The target is acyl carrier protein NodF from *Hoeflea marina*, with this sequence: MRNQEIFETTRRIIAERAELDPASITHDTALADLDIHSLDLTEIIFDIEESFNIEVELDTVAAWEKLKTVDNIVALVAVLTGKDA
The binder is an antibody Fv with a heavy chain (HC) and a light chain (LC), each numbered sequentially, and it starts as: VH: EVQLVQSGAEVKKPGESLKISCKGSGYTFTDSRIGWVRQMPGEGLEWLGIISPDTSFTKYSPSFQGQVTISVDKSINTAYLHWSSLKASDTAMYFCARVPRSPTKRRTEGLPMDPWGQGTLVTVSS VL: EIQMTQSPSTLSASVGDRVTITCRASQSVFDILAWYQQKPGKAPKLLIYKASTLHSGVPSRFSASGSGTEFTLTISGLQPDDFATYYCQQLISSNPAFGQGTKVEIK

This is the structural model for those sequences.
């Protein structure tokens, strides 16, 4: 899985939920700055899991705290897809 | 009317295979997820896992990973729960339920399980 | 893993009573919490979603509140139809856990 592909897919999924132009989303974009509710984040993560056929564990406060920026999600996906390869 | 109709009660012996079904109607089947819940006799509700019918993507509770298989045939709007080898400890009531998807942030409602199937009682005894 | 603990496990009450059931999460689930009613031999029925929103068709004597880790379900003026088991469920994680249930029995 190419990291650029992971980023593009992630930004598209986030932009859809946030009702934004994907071009306005960068690696450093903070999810909190997009006015995304916790329910929307849950759905974003599910859509990402579905797109990459991975499982993201969100059962701890520490797991949620790691998902602050778009790049945090991209890095997580990159690790998880490497484990599935 | 949105409905989930499950297959009938089953009485099986340990080691037998079993596949129970959950058929959805009254909505676009691929627009929602299907969740499965177990209730052992006299006990509470336990989450088993979930499937997205459009992609067949599945997730299982860690407690049930490898014990049961969730699948779907979207051409007939049906989800399945499958055991390759039943154990007596699989005796329980099994429910399916629709898990709606939130399409945009305009619909940031809590996405509860609704509606539920009527349940399928599975009894496994020697 | 987010653990959900309900209290009490069993509650005895009379018709007309006000009853309160609590649900505690081991970590924040924000407001992504649902309440269900289940009668013996039947599937659960949705009562409340998003912590406090009453599902369509549910009597107004049911209400709920809470966010984060502590949530309550209240039945004001208990009716014969309300003797059942009630479950909370968090819907924030990939493994949405239920509380162990609260049985509301006739006194």
Every structure, contact and ranking discussed here comes from computation; none of it has been measured in a laboratory.

The first candidate carries two edits to the starting design, which serves as the first parent sequence: phenylalanine in place of HC Leu111 and valine in place of LC Ile32. HC Leu111, in CDR-H3, rests against target Leu39 and Glu43. LC Ile32, in CDR-L1, sits against target Ser38 and Leu39. By the model, this candidate is about as likely to bind as its parent, so the parent sequence stays. Phe111 finds no lasting target contact, while Val32 keeps Leu39 but loses Ser38. LC Ser94 gains hydrogen bonds to target Asp59, which perhaps offset the lost packing.

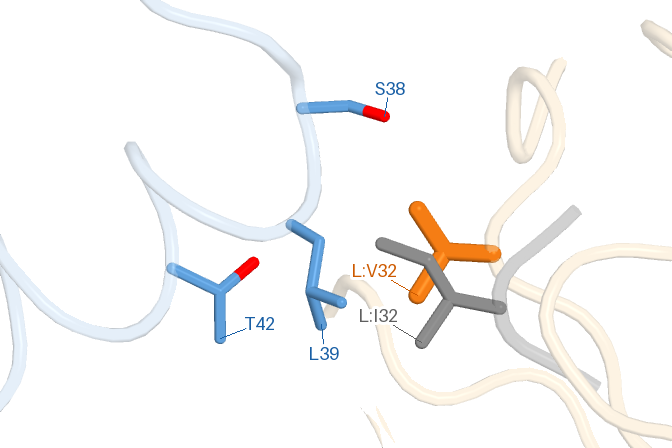
Close-up of valine in place of LC Ile32, with the old side chain gray, the new one orange, and target Ser38, Leu39 and Thr42 blue. Each close-up shows one of several predicted models, with close polar atoms joined by dashes; the description keeps to bonds found in a majority of the models.

The next candidate has asparagine in place of HC Phe57, together with the same valine in place of LC Ile32. HC Phe57, in CDR-H2, lies across target Phe46, Glu49 and Glu50. This candidate is expected to be a much weaker binder, and the parent sequence is kept. The model gives no reliable placement for it, so its new contacts cannot be read. Since the valine also appeared in the previous, roughly neutral pair, suspicion falls on Asn57: a small polar side chain probably cannot replace the aromatic ring over Phe46.

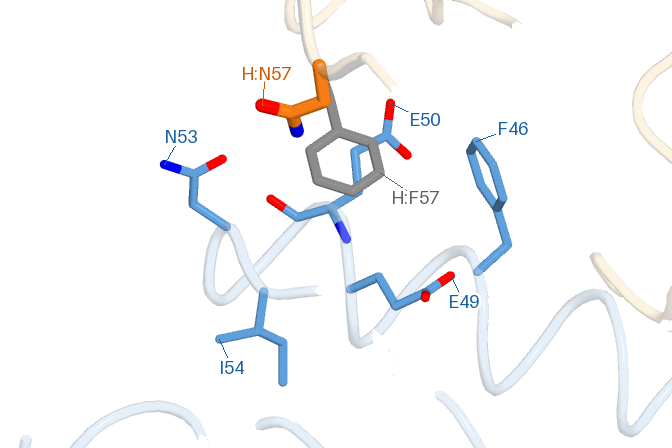
Close-up of asparagine in place of HC Phe57, laid onto the earlier design's pose, with target Phe46, Glu49, Glu50, Asn53 and Ile54.

Position 57 changes again in the next candidate, with histidine in place of HC Phe57 and valine in place of HC Pro103. Phe57 has the contacts just described; Pro103, in CDR-H3, only grazes target Arg17. The pair is less likely to bind, by the model, and the parent sequence stands. Again there is no trustworthy pose to examine. Histidine is aromatic but more polar than phenylalanine, which may suit the greasy contact with Phe46 less well, though the Pro103 edit could share the blame.

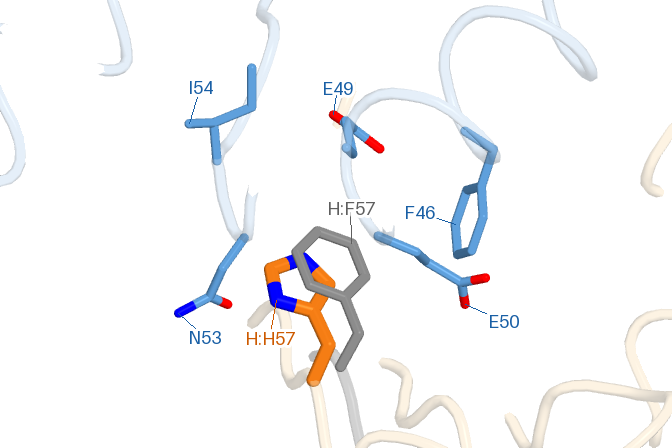
Close-up of histidine in place of HC Phe57, with target Phe46, Glu49, Glu50, Asn53 and Ile54.

Four edits come together next: glycine in place of HC Ser52, methionine in place of HC Arg101, arginine in place of LC Ser93 and asparagine in place of LC Ser94. In the parent sequence, HC Ser52 (CDR-H2) hydrogen-bonds to target Glu50, and HC Arg101 (CDR-H3) forms a salt bridge with the same residue. In CDR-L3, LC Ser93 hydrogen-bonds to target Asp59, while LC Ser94 makes only slight contact with Val56 and Asp59. The model expects a weaker binder, and none of the edits is kept. The variant's pose is too uncertain to show what replaces the old contacts. One plausible cost is at Glu50, since neither glycine nor methionine has a side chain that can offer it a charge or a hydrogen bond.

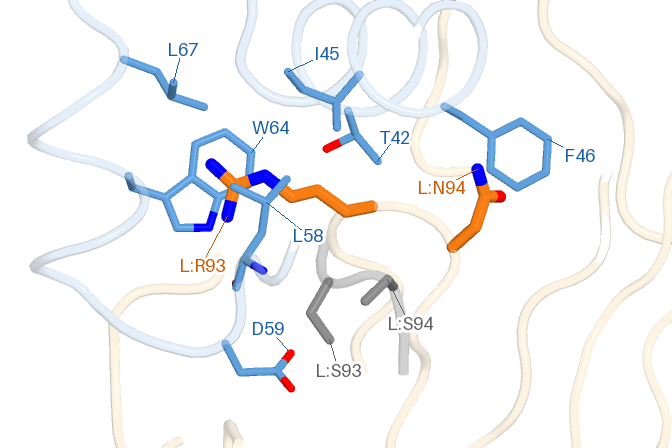
Close-up of arginine in place of LC Ser93 and asparagine in place of LC Ser94, laid onto the earlier design's pose, with target Thr42, Ile45, Phe46, Leu58, Asp59, Trp64 and Leu67.

The following candidate puts leucine in place of HC Asp54 and tryptophan in place of HC Ser102. Asp54, in CDR-H2, has no steady target contact; Ser102, in CDR-H3, gives a backbone hydrogen bond to target Arg17. This candidate is more likely to bind, by the model, and both edits pass into the parent sequence. Trp102 keeps the backbone bond and adds packing on Leu39 and Glu43, while HC Arg33 gains a salt bridge with target Asp47. Leu54 still touches nothing steadily. Removing the negative charge of Asp54 near an acidic stretch of target may also help, but the two edits are not separated.

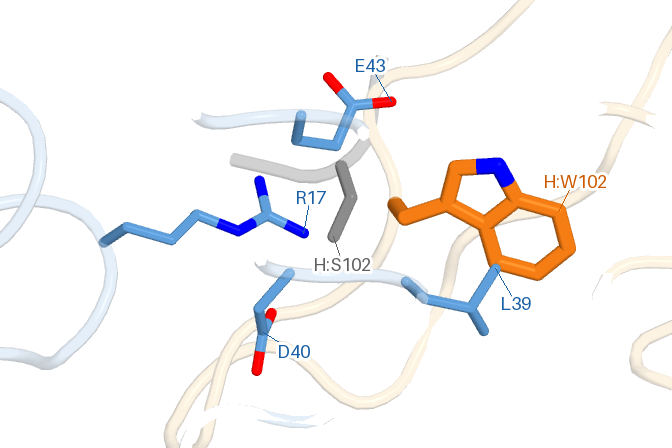
Close-up of tryptophan in place of HC Ser102, with target Arg17, Leu39, Asp40 and Glu43.

From this new parent sequence, the next candidate takes asparagine in place of HC Lys105 and tyrosine in place of LC Ile92. Lys105, in CDR-H3, packs against target Glu19, and LC Ile92, in CDR-L3, packs against target Trp64. The prediction is for a far weaker binder, so the parent sequence is unchanged. No dependable pose emerges. Asparagine lacks lysine's positive charge, a likely handicap beside Glu19, but the tyrosine's share of the loss is unknown.

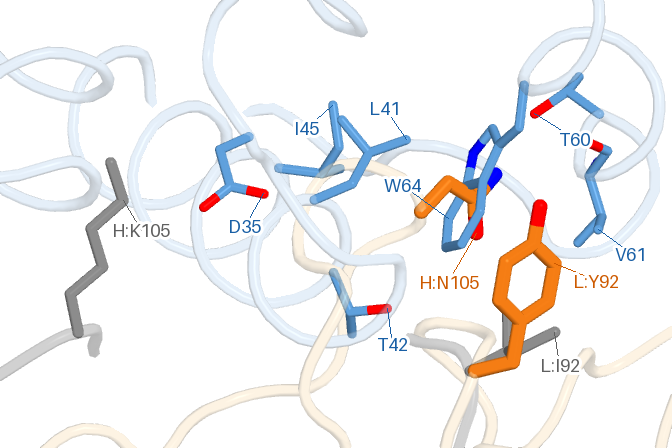
Close-up of asparagine in place of HC Lys105 and tyrosine in place of LC Ile92, laid onto the earlier design's pose, with target Asp35, Leu41, Thr42, Ile45, Thr60, Val61 and Trp64.

Next come serine in place of HC Trp102, which restores the starting residue, serine in place of HC Arg106, leucine in place of LC Ile92 and tyrosine in place of LC Pro96. Trp102 has the contacts described above. HC Arg106 packs on target Glu19 and joins it through a salt bridge and a backbone hydrogen bond. LC Ile92 packs on Trp64, and LC Pro96 has no steady contact. By the model, this candidate is much more likely to bind, and all four edits are carried forward. Ser102 keeps the backbone bond to Arg17, Ser106 keeps a hydrogen bond to Glu19, and Leu92 stays on Trp64; Tyr96 touches nothing steadily. HC Phe57 now also reaches Ile54, and the backbone of HC Lys105 bonds with that of Arg17. On paper the edited residues lose contacts, so the size of the gain is not explained.

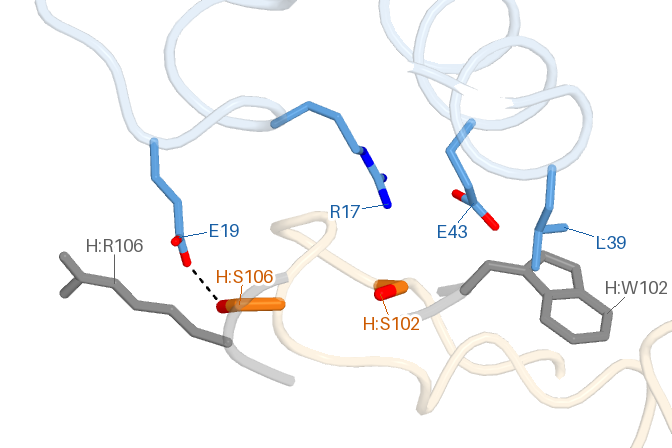
Close-up of serine in place of HC Trp102 and serine in place of HC Arg106, with target Arg17, Glu19, Leu39 and Glu43.

Two of those positions now revert, as arginine takes the place of HC Ser106 and isoleucine that of LC Leu92, alongside tyrosine in place of HC Leu54 and glycine in place of HC Ser102. Leu54 barely meets target Glu50; the other three have the contacts just given. This candidate is expected to be a far weaker binder, and the parent sequence holds. Ile92 still packs on Trp64 and Gly102 still makes its backbone bond, but Tyr54 and Arg106 have no steady contact. HC Thr104 leaves Glu19, and Lys105 loses its backbone bond to Arg17. Disturbance of this CDR-H3 stretch is the likelier cause, though no single edit can be charged with it.

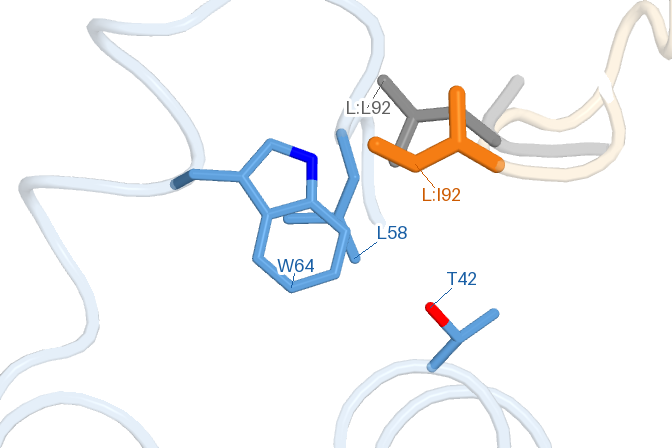
Close-up of isoleucine in place of LC Leu92, with target Thr42, Leu58 and Trp64.

Glutamine in place of HC Glu109 and valine in place of HC Pro112 make up the next candidate. Both old residues lie in CDR-H3 and neither holds a steady target contact. The model rates the pair a stronger binder, and both edits join the parent sequence. Gln109 brushes Leu39 and Val112 touches nothing steadily. Elsewhere, HC Lys105 now packs on target Asp35 and Asp40, and LC Phe30 on Val61. Losing the negative charge of Glu109 near acidic target residues may ease the approach, though the edits were not tested apart.

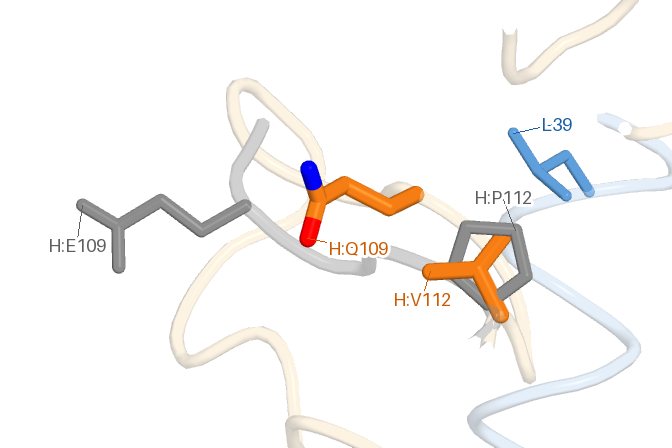
Close-up of glutamine in place of HC Glu109 and valine in place of HC Pro112, with the old binder laid onto the new pose and target Leu39.

The next candidate combines leucine in place of HC Ser52 with tyrosine in place of HC Ser102. Ser52 hydrogen-bonds to target Glu50, and Ser102 offers its backbone to Arg17. A much weaker binder is predicted, and neither edit is kept. Leu52 trades the hydrogen bond for packing on Phe46, while Tyr102 preserves the backbone bond. The light chain gains contacts at Asp59 and Thr60, but Lys105 leaves Asp35 and LC Phe30 leaves Val61. A greasy leucine gives the charged Glu50 nothing polar, which may be part of the cost.

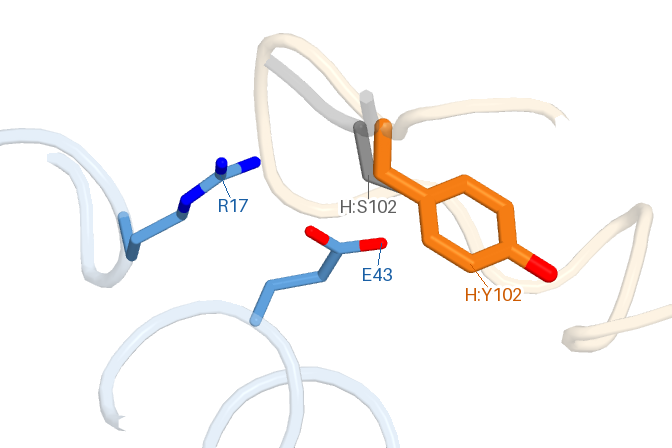
Close-up of tyrosine in place of HC Ser102, with target Arg17 and Glu43.

Four edits follow: arginine in place of HC Lys105, glycine in place of LC Ser28, leucine in place of LC Phe30 and tyrosine in place of LC Ile32. Lys105 packs on target Ala18, Asp35 and Asp40, pairs with Asp35 in a salt bridge and shares a backbone bond with Arg17. In CDR-L1, Ser28 barely meets Val61, Phe30 packs on Ser38, Val61 and Trp64, and Ile32 packs on Ser38 and Leu39. The candidate is less likely to bind, by the model, and the parent sequence remains. The whole pose shifts. Arg105 keeps the backbone bond but loses Asp35, Leu30 retains only Val61, and Tyr32 moves to Asp40, Thr42 and the backbone of Leu41. Leucine's smaller, non-aromatic side chain may fill the space by Trp64 less well, but the shift blurs any single cause.

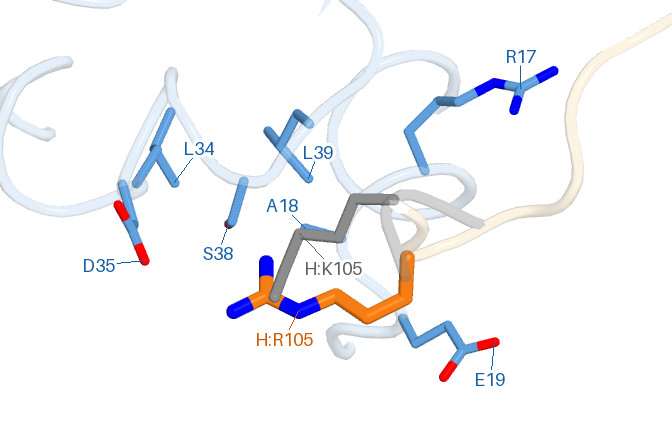
Close-up of arginine in place of HC Lys105, with target Arg17, Ala18, Glu19, Leu34, Asp35, Ser38 and Leu39.

Now histidine takes the place of HC Arg101 and arginine that of LC Phe30. Arg101 forms salt bridges with target Glu16 and Asp47, although it also lies near the like-charged Arg17. Phe30 has the packing just described. The pair is expected to be a weaker binder and is not carried forward. His101 keeps only a hydrogen bond to Asp47. Arg30 gains a salt bridge with Glu65 and a hydrogen bond to Ser38, but gives up Val61 and Trp64. The new charge pair probably does not repay the lost aromatic packing.

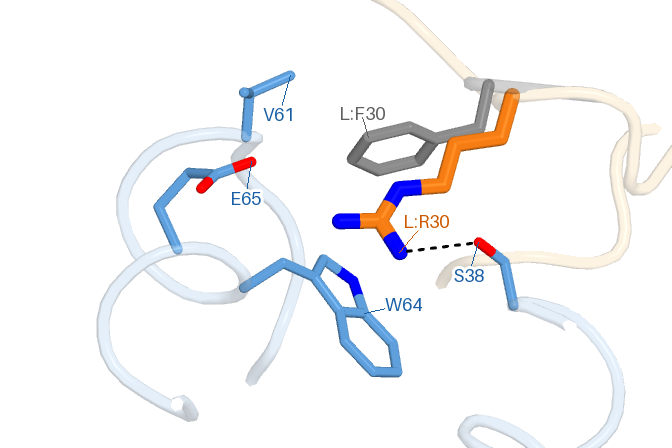
Close-up of arginine in place of LC Phe30, with target Ser38, Val61, Trp64 and Glu65.

The next two edits are lysine in place of HC Arg33 and isoleucine in place of HC Leu54. Arg33, in CDR-H1, forms salt bridges with target Glu43 and Asp47 and packs on Phe46, despite lying near Arg17. Leu54 barely meets Glu50. By the model, binding becomes less likely, and the parent sequence is retained. Lys33 still packs on Phe46 but makes neither salt bridge; Ile54 behaves much like Leu54. The missing charge pairs are the probable cost, so a positive charge alone does not seem to be enough here.

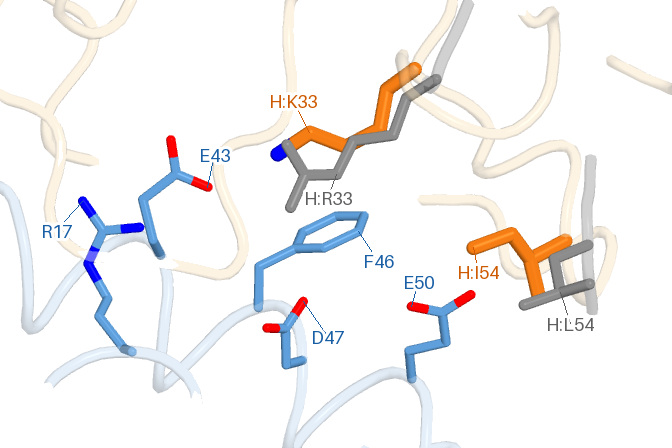
Close-up of lysine in place of HC Arg33 and isoleucine in place of HC Leu54, with target Arg17, Glu43, Phe46, Asp47 and Glu50.

Tyrosine in place of HC Arg33 comes with asparagine in place of HC Ser102, asparagine in place of HC Thr104 and lysine in place of LC Leu91. Arg33 and Ser102 act as before, Thr104 packs on target Glu19, and LC Leu91, in CDR-L3, barely meets Thr42. The model expects a far weaker binder, so the parent sequence stays. Tyr33 packs on Phe46 and hydrogen-bonds to Asp47 and Glu50, Asn102 keeps the backbone bond, Asn104 only grazes Arg17 and Glu19, and Lys91 changes little. Tyrosine is neutral, so its hydrogen bonds may not make up for arginine's salt bridges, but the other edits may contribute.

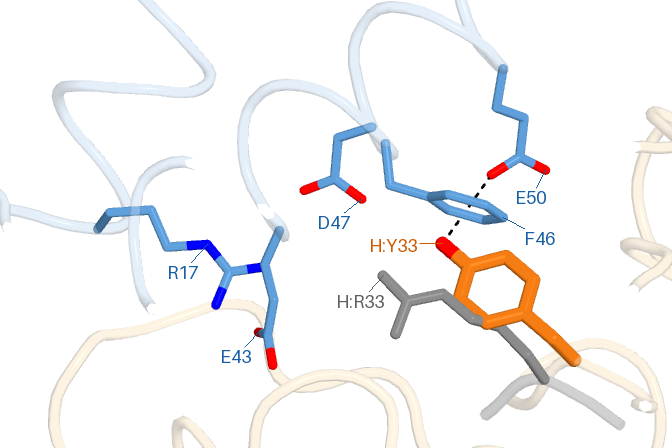
Close-up of tyrosine in place of HC Arg33, with target Arg17, Glu43, Phe46, Asp47 and Glu50.

Another candidate puts glutamate in place of HC Arg33 and asparagine in place of HC Ser106. Arg33 keeps its role against Glu43, Asp47 and Phe46, and Ser106 now barely meets Glu19. The candidate is much less likely to bind, by the model, and the parent sequence is again unchanged. Its pose is not reliable enough to read. Glutamate would bring a negative charge to Glu43 and Asp47, and repulsion is the natural suspect.

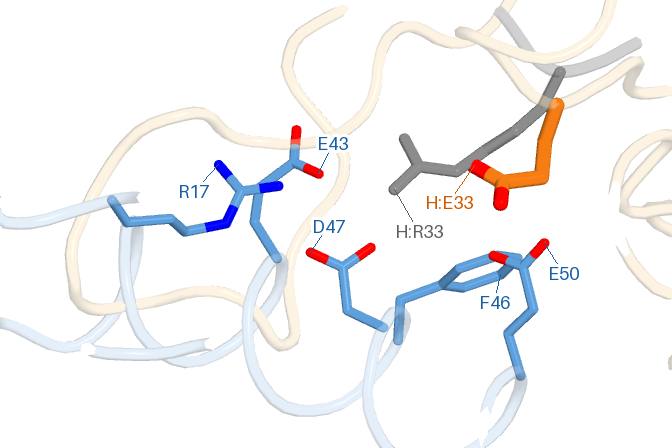
Close-up of glutamate in place of HC Arg33, laid onto the earlier design's pose, with target Arg17, Glu43, Phe46, Asp47 and Glu50.

The best design is therefore the parent sequence that has stood since the Glu109 and Pro112 edits. It differs from the start by leucine at HC 54, serine at HC 106, glutamine at HC 109, valine at HC 112, leucine at LC 92 and tyrosine at LC 96, and is predicted to bind far better than the start: VH: EVQLVQSGAEVKKPGESLKISCKGSGYTFTDSRIGWVRQMPGEGLEWLGIISPLTSFTKYSPSFQGQVTISVDKSINTAYLHWSSLKASDTAMYFCARVPRSPTKSRTQGLVMDPWGQGTLVTVSS VL: EIQMTQSPSTLSASVGDRVTITCRASQSVFDILAWYQQKPGKAPKLLIYKASTLHSGVPSRFSASGSGTEFTLTISGLQPDDFATYYCQQLLSSNYAFGQGTKVEIK

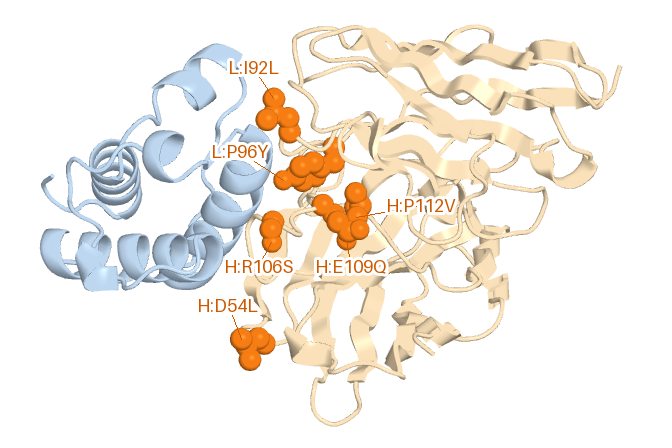
The whole final complex, with the target pale blue, the binder pale orange, and the side chains that differ from the start shown as orange spheres.

What does this target want from a binder? The predictions favor a positive charge matched to its acidic helix, set around a greasy center at Phe46. At HC 33 they favor arginine, which both pairs with Glu43 and Asp47 and packs on Phe46; lysine, tyrosine and glutamate all rank lower, each alongside other edits. HC 57 calls for a large aromatic side chain, with phenylalanine ahead of asparagine and histidine. HC 52 suits a small polar residue that can hydrogen-bond to Glu50, and HC 101 an arginine that can reach acidic neighbors.

In CDR-H3, lysine at HC 105 fits better than asparagine or arginine in the combinations tried. HC 102 is harder to read: its backbone bond to Arg17 survives every replacement whose pose can be read, and tryptophan appears in one improved pair, yet serine belongs to the best design. Serine at HC 106 is also favored, although its effect was never isolated.

On the light chain, phenylalanine at LC 30 suits the patch formed by Val61 and Trp64 better than leucine or arginine. LC 32 favors a compact greasy residue: valine looks tolerable, while tyrosine came with a shifted pose. At LC 92, both leucine and isoleucine pack on Trp64, so contacts alone do not separate them.

The predictions advise against placing negative charge opposite the acidic helix, or giving up aromatic packing for a new polar contact. They also caution against judging an edit by its contact list alone, since the largest gain came as contacts at the edited positions were lost.